# Antibody Fv design against UDP-3-O-[3-hydroxymyristoyl] glucosamine N-acyltransferase

This site asks a binder to cover nonpolar side chains, including target L13, V28, I39 and F41, while accommodating charged neighbors such as target R5, D8 and D22. The target is UDP-3-O-[3-hydroxymyristoyl] glucosamine N-acyltransferase from Enterobacterales, possibly a single domain of it, and the binder is an antibody Fv. All structures and binding outcomes here are computational predictions, and none has been measured.

Target sequence: MPSIRLADLAQQLDAELHGDGDIVITGVASMQSAQTGHITFMVNPKYREHLGLCQASAVVMTQDDLPFAKSAALVVKNPT

Starting Fv: VH: EVKLQESGPSLVKPSQTLSLTCSVTGDDINNVFISWIRQFPGNRLEYMGFVINDDYAKYNPSLKSRISITRDTSKNQYYLDLNSVTTEDTAVYYCANLSLDYWGQGTTVTVSS VL: DIELTQSPATLSVTPGNSVSISCRASQSVISKDGDNYLFWYQQKSHESPRLLIKYGSELVSGIPSRFSGSGSGTDFTLSINSVETEDLAVYFCQQSLKPPPTFGGGTKLEIK

The predicted pose of the binder on its target:
């Protein structure tokens, strides 16, 4: 299975990494279906309160979303 | 075993849109993040861009406004569209994983009248 | 964009001798964590590039130990100790510190 270190993914996305850069990422999934090894994207602020239920290893989000993070986060200017 | 295979037309006329497909076999497309890279005559390599999910893509600024990278999860395929091509777009086109450590075989595209 | 300048453009070598290929970056490729985001590739005729060296110096599993990488920041070297005939290829450096990823112009290794 192809994989990428979270730190390396952060460089590719031009993102600010919050969390352990050695986390291994193996895929992408929706917030509802993500599990260990997945990244997901939080695009809608309505879902900030759902971050506690998300099983993703890291979440791509904006700076404004960061206070709600419960996992490693990749902070970007535009998650779209 | 994951395999990446590029396909599409080998000849495209100037001003047309170049459309290529990267077919992924051996894994689900959500577990294979891909990039597009091209190699010009004379060996120069240029990173073109990537897409992760249906809405998140980043492109080389040198190709800004001409490039689109998309995917279709039901077909397990990624796509490259390059608009308004010129002879300068003649190259071998590769898809590769995001880390650039696993590449397809490449497909040669010539832009000519 | 970070520009990568490789030298020389072409090398010609007798099997068994050693060579070095230089890559100079227009700005440092060291991350905040101290990792060099500089990579080396081999491309044989009619093949896609093959990754040899990660992070400036980490040999990829399955690559012969005669290949090694050194350097940091802006100056990097790929070394091939005791060149073999199968090493005929073009060699590229590549950076992934700052988008877009960029490649050096390549060095063609010819075998005498």
């Amino acid at each position: 299975m192809p994989s990428i270190r979270l730190a390396d993914l952060a460089q590719q996305l031009d993102a600010e990494l919050h969390g352990d850069g050695d986390i291994v990422i193996t895929g992408v999934a929706s917030m509802q279906s993500a599990q260990t090894g997945h990244i997901t994207f939080m695009v809608n602020p309505k879902y900030r309160e759902h971050l506690g239920l998300c099983q993703a290893s890291a979440v791509v989000m904006t700076q404004d979303d960061l206070p709600f993070a419960k996992s490693a986060a990749l902070v970007v200017k535009n998650p779209t | 075993e994951v395999k990446l295979q590029e396909s599409g037309p080998s000849l495209v006329k100037p001003s047309q849109t170049l459309s290529l497909t990267c077919s992924v076999t051996g894994d689900d497309i959500n577990n294979v993040f891909i990039s597009w890279i091209r190699q010009f005559p004379g060996n120069r390599l240029e990173y073109m861009g990537f897409v992760i999910n249906d809405d998140y893509a980043k492109y080389n600024p040198s190709l800004k406004s001409r490039i689109s990278i998309t995917r279709d999860t039901s077909k397990n395929q990624y796509y490259l569209d390059l608009n308004s091509v010129t002879t300068e777009d003649t190259a071998v086109y590769y898809c590769a994983n995001l880390s650039l450590d696993y590449w397809g075989q490449g497909t040669t595209v010539t832009v000519s009248s | 964009d970070i520009e990568l300048t490789q030298s020389p453009a072409t090398l010609s070598v007798t099997p068994g001798n050693s060579v070095s290929i230089s890559c100079r970056a227009s700005q440092s490729v060291i991350s905040k964590d101290g990792d060099n985001y500089l990579f080396w590739y081999q491309q044989k005729s009619h093949e896609s590039p093959r990754l040899l060296i990660k992070y400036g110096s980490e040999l990829v599993s399955g690559i012969p130990s005669r290949f090694s990488g050194s350097g940091s920041g802006t100056d990097f070297t790929l070394s091939i100790n005791s060149v073999e005939t199968e090493d005929l290829a073009v060699y590229f450096c590549q950076q992934s510190l700052k988008p877009p990823p960029t490649f050096g112009g390549g060095t063609k290794l010819e075998i005498k």

Numbering is sequential along each chain. Every candidate is compared with the parent sequence, meaning the best design up to that point.

## Heavy N53T + light S31D + light D33R

Heavy N53, in CDR-H2, rests against target F41, while light S31 and D33, in CDR-L1, make no lasting contact. The candidate is superior by the score and becomes the parent sequence.

Heavy T53 touches target V28 as well as F41, and light D31 grazes target Q11. Light R33 lies against target A7 and G21 and forms a salt bridge with D22, though it nears the like-charged R5. Better nonpolar coverage or the removal of an acid near target D22 may help, but the contributions cannot be separated.

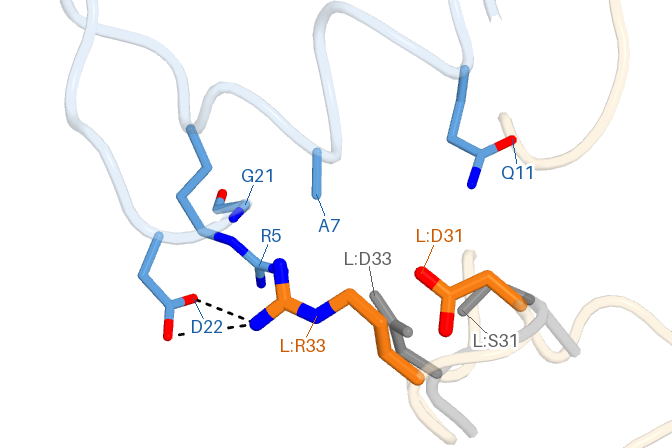
Light D33R and S31D with target R5, A7, Q11, G21 and D22; close-ups show old side chains in gray, new ones in orange and target residues in blue. These views use one predicted model apiece and draw its polar contacts as dashes; some don't hold up in repeat predictions, and the text doesn't count them.

## Heavy K58R

In the current parent sequence, heavy K58 of CDR-H2 has no persistent partner. Arginine is expected to enhance affinity and is carried forward.

Heavy R58 hydrogen-bonds to the backbone of target N78 and T80. The charge is unchanged, so the gain probably comes from the guanidinium group, whose spread of donors can bridge backbone carbonyls.

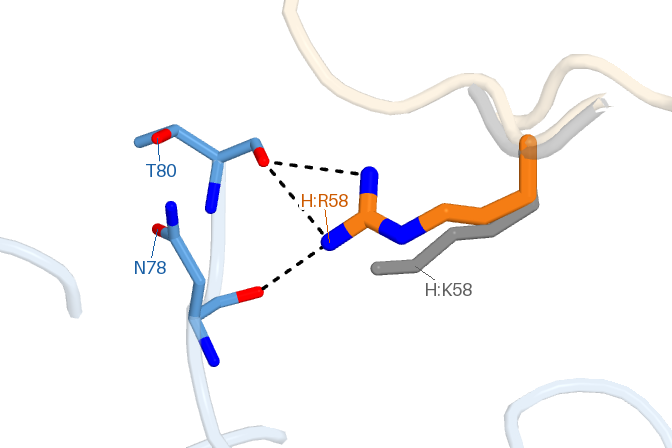
Heavy K58R with target N78 and T80.

## Heavy L98M

Heavy L98, in CDR-H3, sits against target I4 and Q12. The score is essentially unchanged, so leucine stays.

Methionine preserves those contacts and also reaches target L9. Its greater flexibility may offset the added packing.

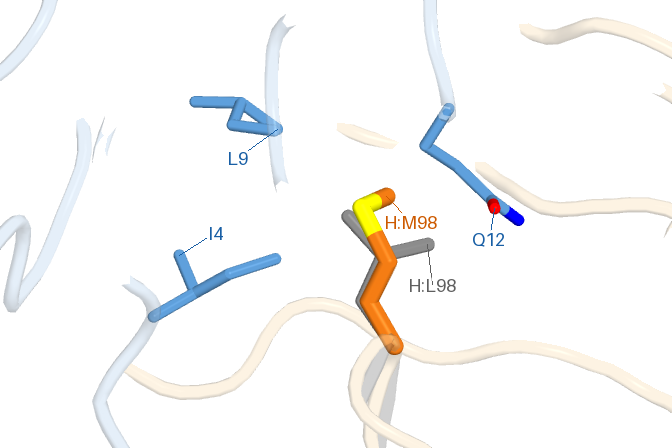
Heavy L98M with target I4, L9 and Q12.

## Heavy F33T + light P99Y

Heavy F33, in CDR-H1, covers target I25, G27, V28 and I39, and light P99, in CDR-L3, touches target D14. The pair is expected to reduce affinity sharply and is discarded.

Heavy T33 loses hold of the target, and light Y99 only brushes target Q12. New bonds from heavy Y56 and R58 to the target backbone do not compensate. Uncovering the nonpolar patch is the likeliest cost, although the light mutation may contribute.

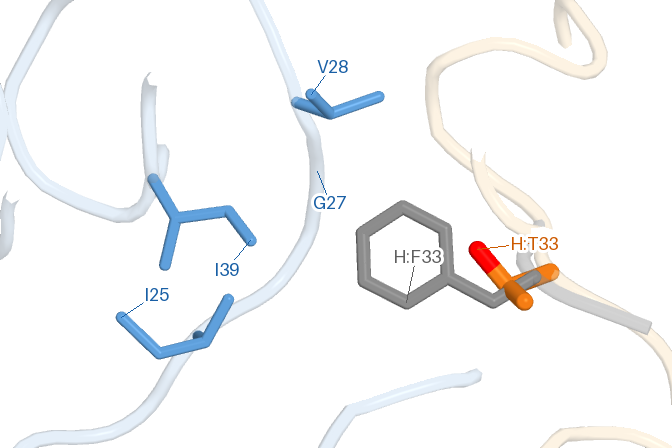
Heavy F33T with target I25, G27, V28 and I39.

## Heavy I34G + light V60A

Neither heavy I34 in CDR-H1 nor light V60 in CDR-L2 maintains contact with the target. This candidate is superior by the score, and both mutations join the parent sequence.

The smaller residues also stay clear of the target. However, heavy F33 gains target I4 and L9, and heavy Y102 hydrogen-bonds to the target M1 backbone, while heavy Y47 loses its bond to target Q12. The effect appears indirect: glycine may let the adjacent ring settle better, but it is not tested alone.

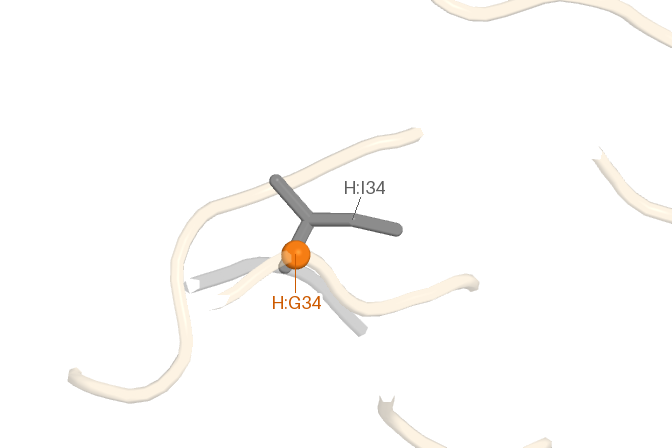
Heavy I34G, with no target residue near enough to draw.

## Heavy Y56W

Heavy Y56, in CDR-H2, lies across target L13, F41, P79 and T80. Tryptophan is inferior by the score and is not kept.

The indole retains target F41 and P79 but trades L13 and T80 for V60 and V76. Heavy R58 loses its bonds to target N78 and T80, and heavy F33 leaves target L9. The larger ring seems to gain surface at its neighbors' expense.

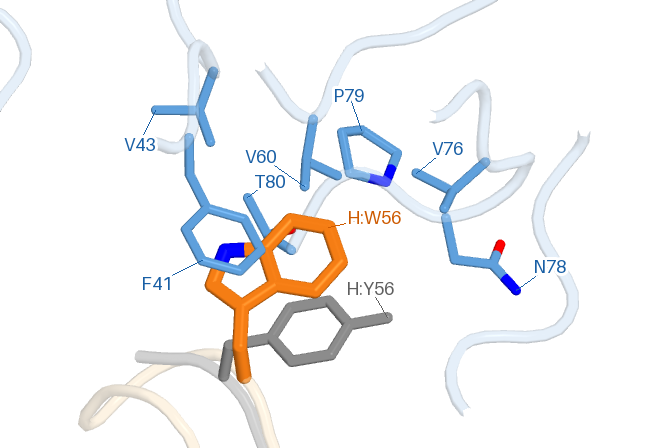
Heavy Y56W with target F41, V43, V60, V76 and N78 to T80.

## Light D31N

Light D31 only skims target Q11. Predicted affinity holds about level with asparagine, and the parent sequence stands.

Light N31 is equally peripheral, suggesting that charge matters little here. Hydrogen bonds appear from heavy Y47 to target Q12 and from the light L97 backbone to target Q11, without evident benefit.

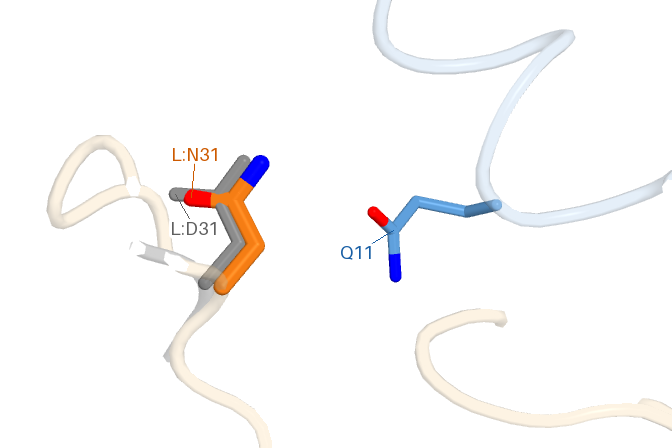
Light D31N with target Q11.

## Heavy I52L + Y56E + S99R

Heavy I52, in CDR-H2, contacts target V28 and F41, and heavy Y56 spans target L13, F41, P79 and T80. Heavy S99, in CDR-H3, hydrogen-bonds to the target S3 backbone. By the score, the candidate is far inferior, and it is dropped.

Heavy L52 exchanges target V28 for L13, and heavy E56 keeps only target F41. Heavy R99 preserves the backbone bond and adds target I4, but heavy F33 loses target L9 and I39. A carboxylate replacing a ring on nonpolar surface is a plausible cause, though not an isolated one.

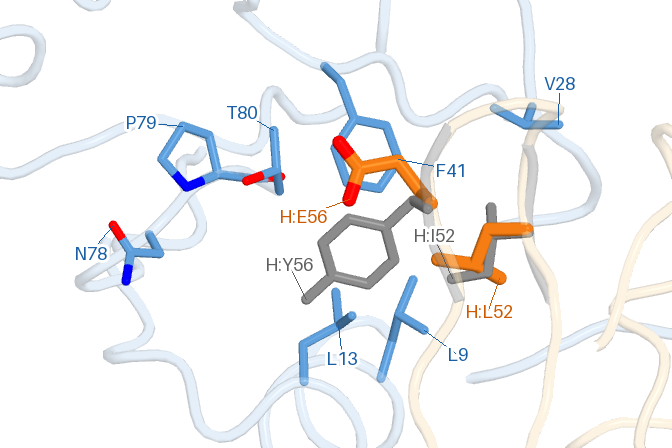
Heavy Y56E and I52L with target L9, L13, V28, F41 and N78 to T80.

## Heavy F50G + T53H

In CDR-H2, heavy F50 leans on target Q12 and L13, and heavy T53 on target V28 and F41. A large reduction in affinity is expected, so neither mutation is retained.

Heavy G50 offers no contact, and heavy H53 reaches only target F41. Heavy I52 shifts from target V28 toward L13. Deleting the ring probably leaves a gap, and the weaker coverage of target V28 may add to the damage.

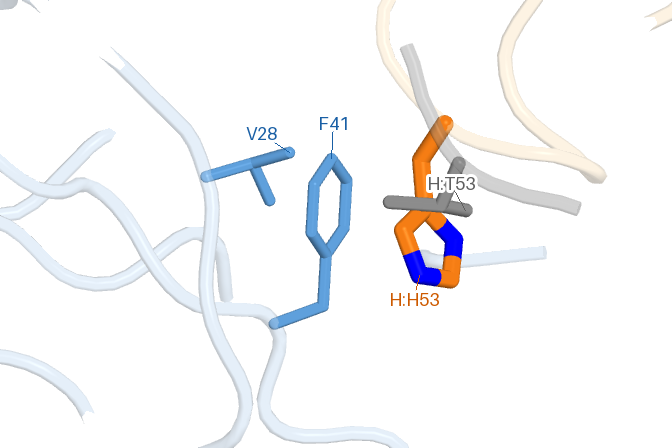
Heavy T53H with target V28 and F41.

## Heavy I52V + Y56L + L98Y

Heavy I52 meets target V28 and F41, heavy Y56 covers target L13, F41, P79 and T80, and heavy L98 touches target I4 and Q12. The combination is markedly inferior by the score and is set aside.

Heavy V52 keeps the same partners, whereas heavy L56 gives up target P79 and T80. Heavy Y98 adds target L9 and a hydrogen bond to the target D8 backbone, yet heavy V2 and Y102 lose interactions at the target's N-terminus. Lost reach at heavy 56, crowding at heavy 98, or both could be responsible.

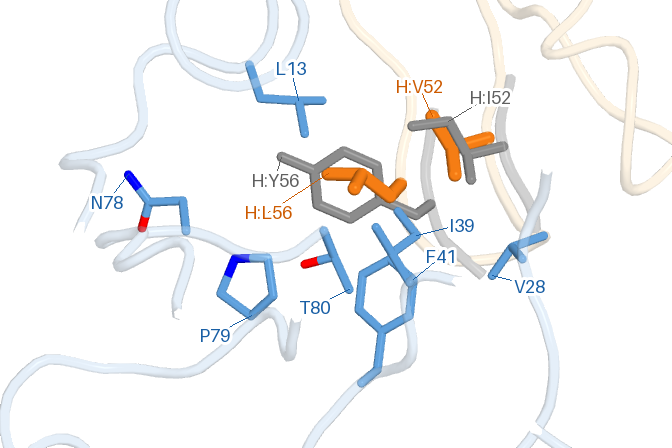
Heavy Y56L and I52V with target L13, V28, I39, F41 and N78 to T80.

## Heavy N30I + light R33H + light S96E

Heavy N30, in CDR-H1, touches target V28 and shares a backbone hydrogen bond with it. Light R33 contacts target A7, G21 and D22, and light S96, in CDR-L3, grazes target Q11 and Q12. These mutations are expected to reduce affinity and are left behind.

Heavy I30 keeps only the backbone bond, light H33 disengages, and light E96 remains marginal. Light Y55 also loses contact with target R5. The contacts do not reveal which mutation is costly.

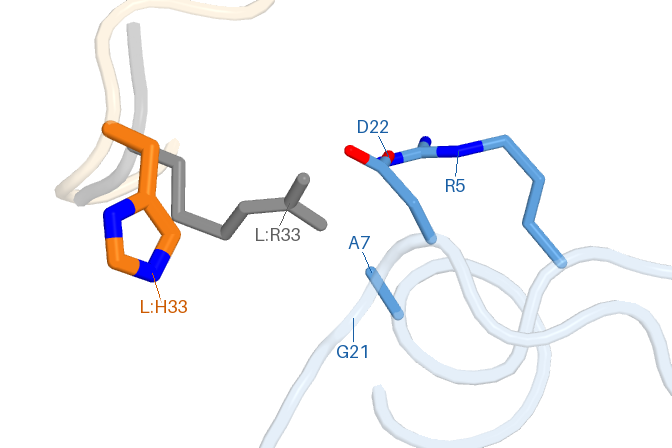
Light R33H with target R5, A7, G21 and D22.

## Light R33K

Light R33 pairs with target D22 and lies beside target R5, A7 and G21. Lysine is comparable by the score, so arginine remains.

Light K33 keeps the salt bridge, loses the packing and avoids target R5. Either these effects balance, or the position contributes little.

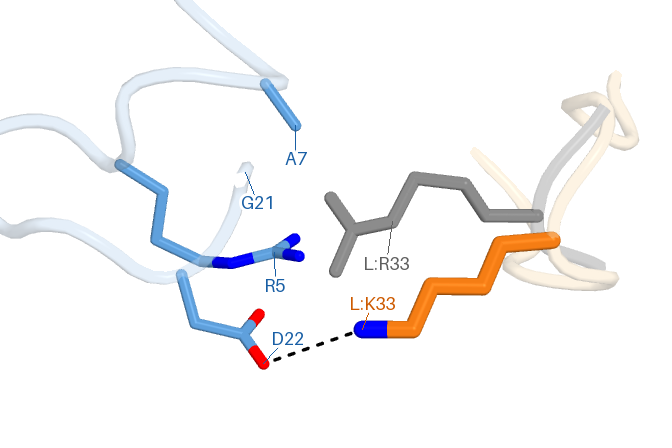
Light R33K with target R5, A7, G21 and D22.

## Heavy I52R + heavy S99P + light R33H

The original residues supply packing against target V28 and F41 (heavy I52), a bond to the target S3 backbone (heavy S99) and the salt bridge to target D22 (light R33). Affinity is expected to fall steeply, and the parent sequence is retained.

The prediction yields no reliable binding arrangement, so new contacts cannot be assigned. Arginine could force a charge into the nonpolar patch, and proline could distort CDR-H3.

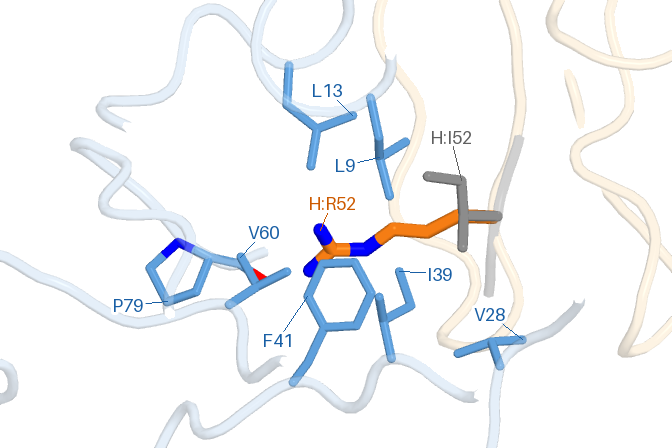
Heavy I52R, overlaid on the parent's pose, with target L9, L13, V28, I39, F41, V60 and P79.

## Heavy R58V + light Y55D

Heavy R58 bonds to the backbone of target N78 and T80. Light Y55, in CDR-L2, lies against target R5 and D8 and hydrogen-bonds to D8. The score rates this candidate as greatly inferior, and it goes no further.

Heavy V58 merely brushes target Q12 and L13, and light D55 detaches. Both losses probably matter: valine has no side-chain donors, and aspartate may be repelled by target D8.

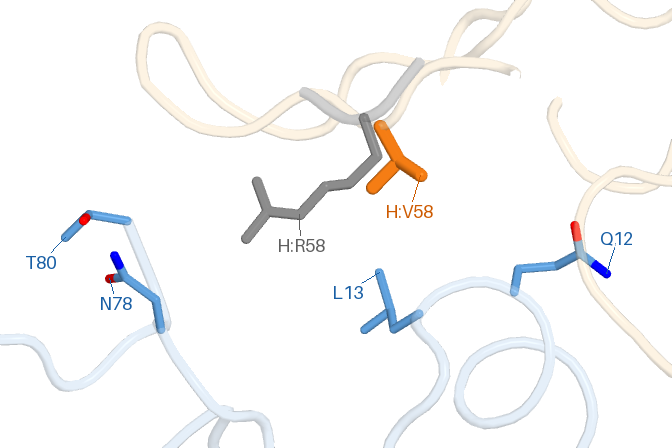
Heavy R58V with target Q12, L13, N78 and T80.

## Heavy N30D + light R33A

Heavy N30 holds target V28 through packing and a backbone bond, while light R33 engages target A7, G21 and D22. Little change in affinity is expected, and the parent sequence is kept.

Heavy D30 preserves the interactions with target V28, while light A33 makes none with the target. Unless the aspartate compensates, the salt bridge is dispensable, which also makes its loss a doubtful explanation for the light R33H candidates.

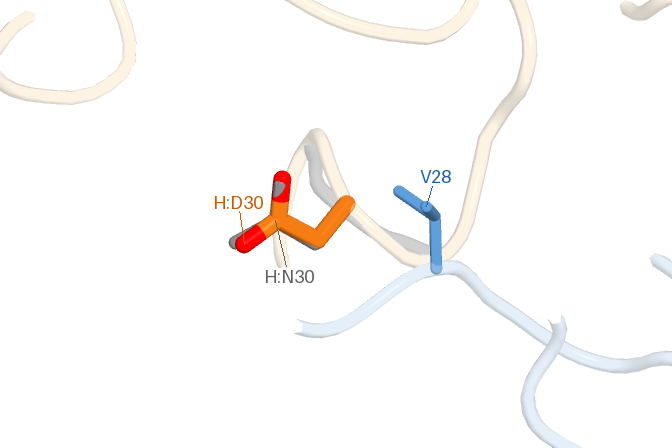
Heavy N30D with target V28.

## The resulting design

The best design carries heavy I34G + N53T + K58R and light S31D + D33R + V60A. It is far superior to the start by the score, and its interface is predicted with confidence.

Final Fv: VH: EVKLQESGPSLVKPSQTLSLTCSVTGDDINNVFGSWIRQFPGNRLEYMGFVITDDYARYNPSLKSRISITRDTSKNQYYLDLNSVTTEDTAVYYCANLSLDYWGQGTTVTVSS VL: DIELTQSPATLSVTPGNSVSISCRASQSVIDKRGDNYLFWYQQKSHESPRLLIKYGSELASGIPSRFSGSGSGTDFTLSINSVETEDLAVYFCQQSLKPPPTFGGGTKLEIK

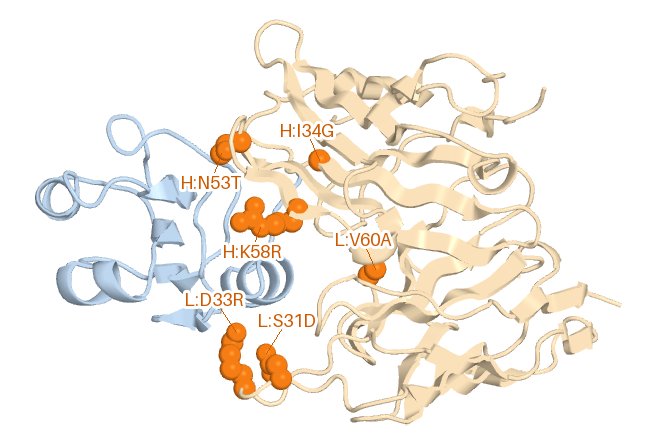
The final complex, with the target in pale blue, the binder in pale orange and side chains that differ from the start as orange spheres.

## What this target wants from a binder

The predictions favor a closely fitted nonpolar core: phenylalanine at heavy 33 over target I25, G27, V28 and I39, phenylalanine at heavy 50 against target Q12 and L13, and compact, branched heavy I52 and T53 against target V28 and F41. Heavy 56 does best as tyrosine, and heavy 98 accepts leucine or methionine. Small residues at heavy 34 and light 60 are favored as a pair.

Around this core, the clearest preference is arginine at heavy 58, bonding to the backbone of target N78 and T80. Light Y37 and Y55 hydrogen-bond to target D8, and light D35 pairs with target R5, although light 35 and 37 are never varied. Light 31 and 33 appear more tolerant.

The predictions argue against enlarging heavy Y56, stripping rings from heavy 33, 50 or 56 or light 55, and placing charge in the core. Apart from heavy Y56W, these warnings rest on combined mutations. Extra contacts alone do not ensure a better score, particularly when neighboring residues lose theirs.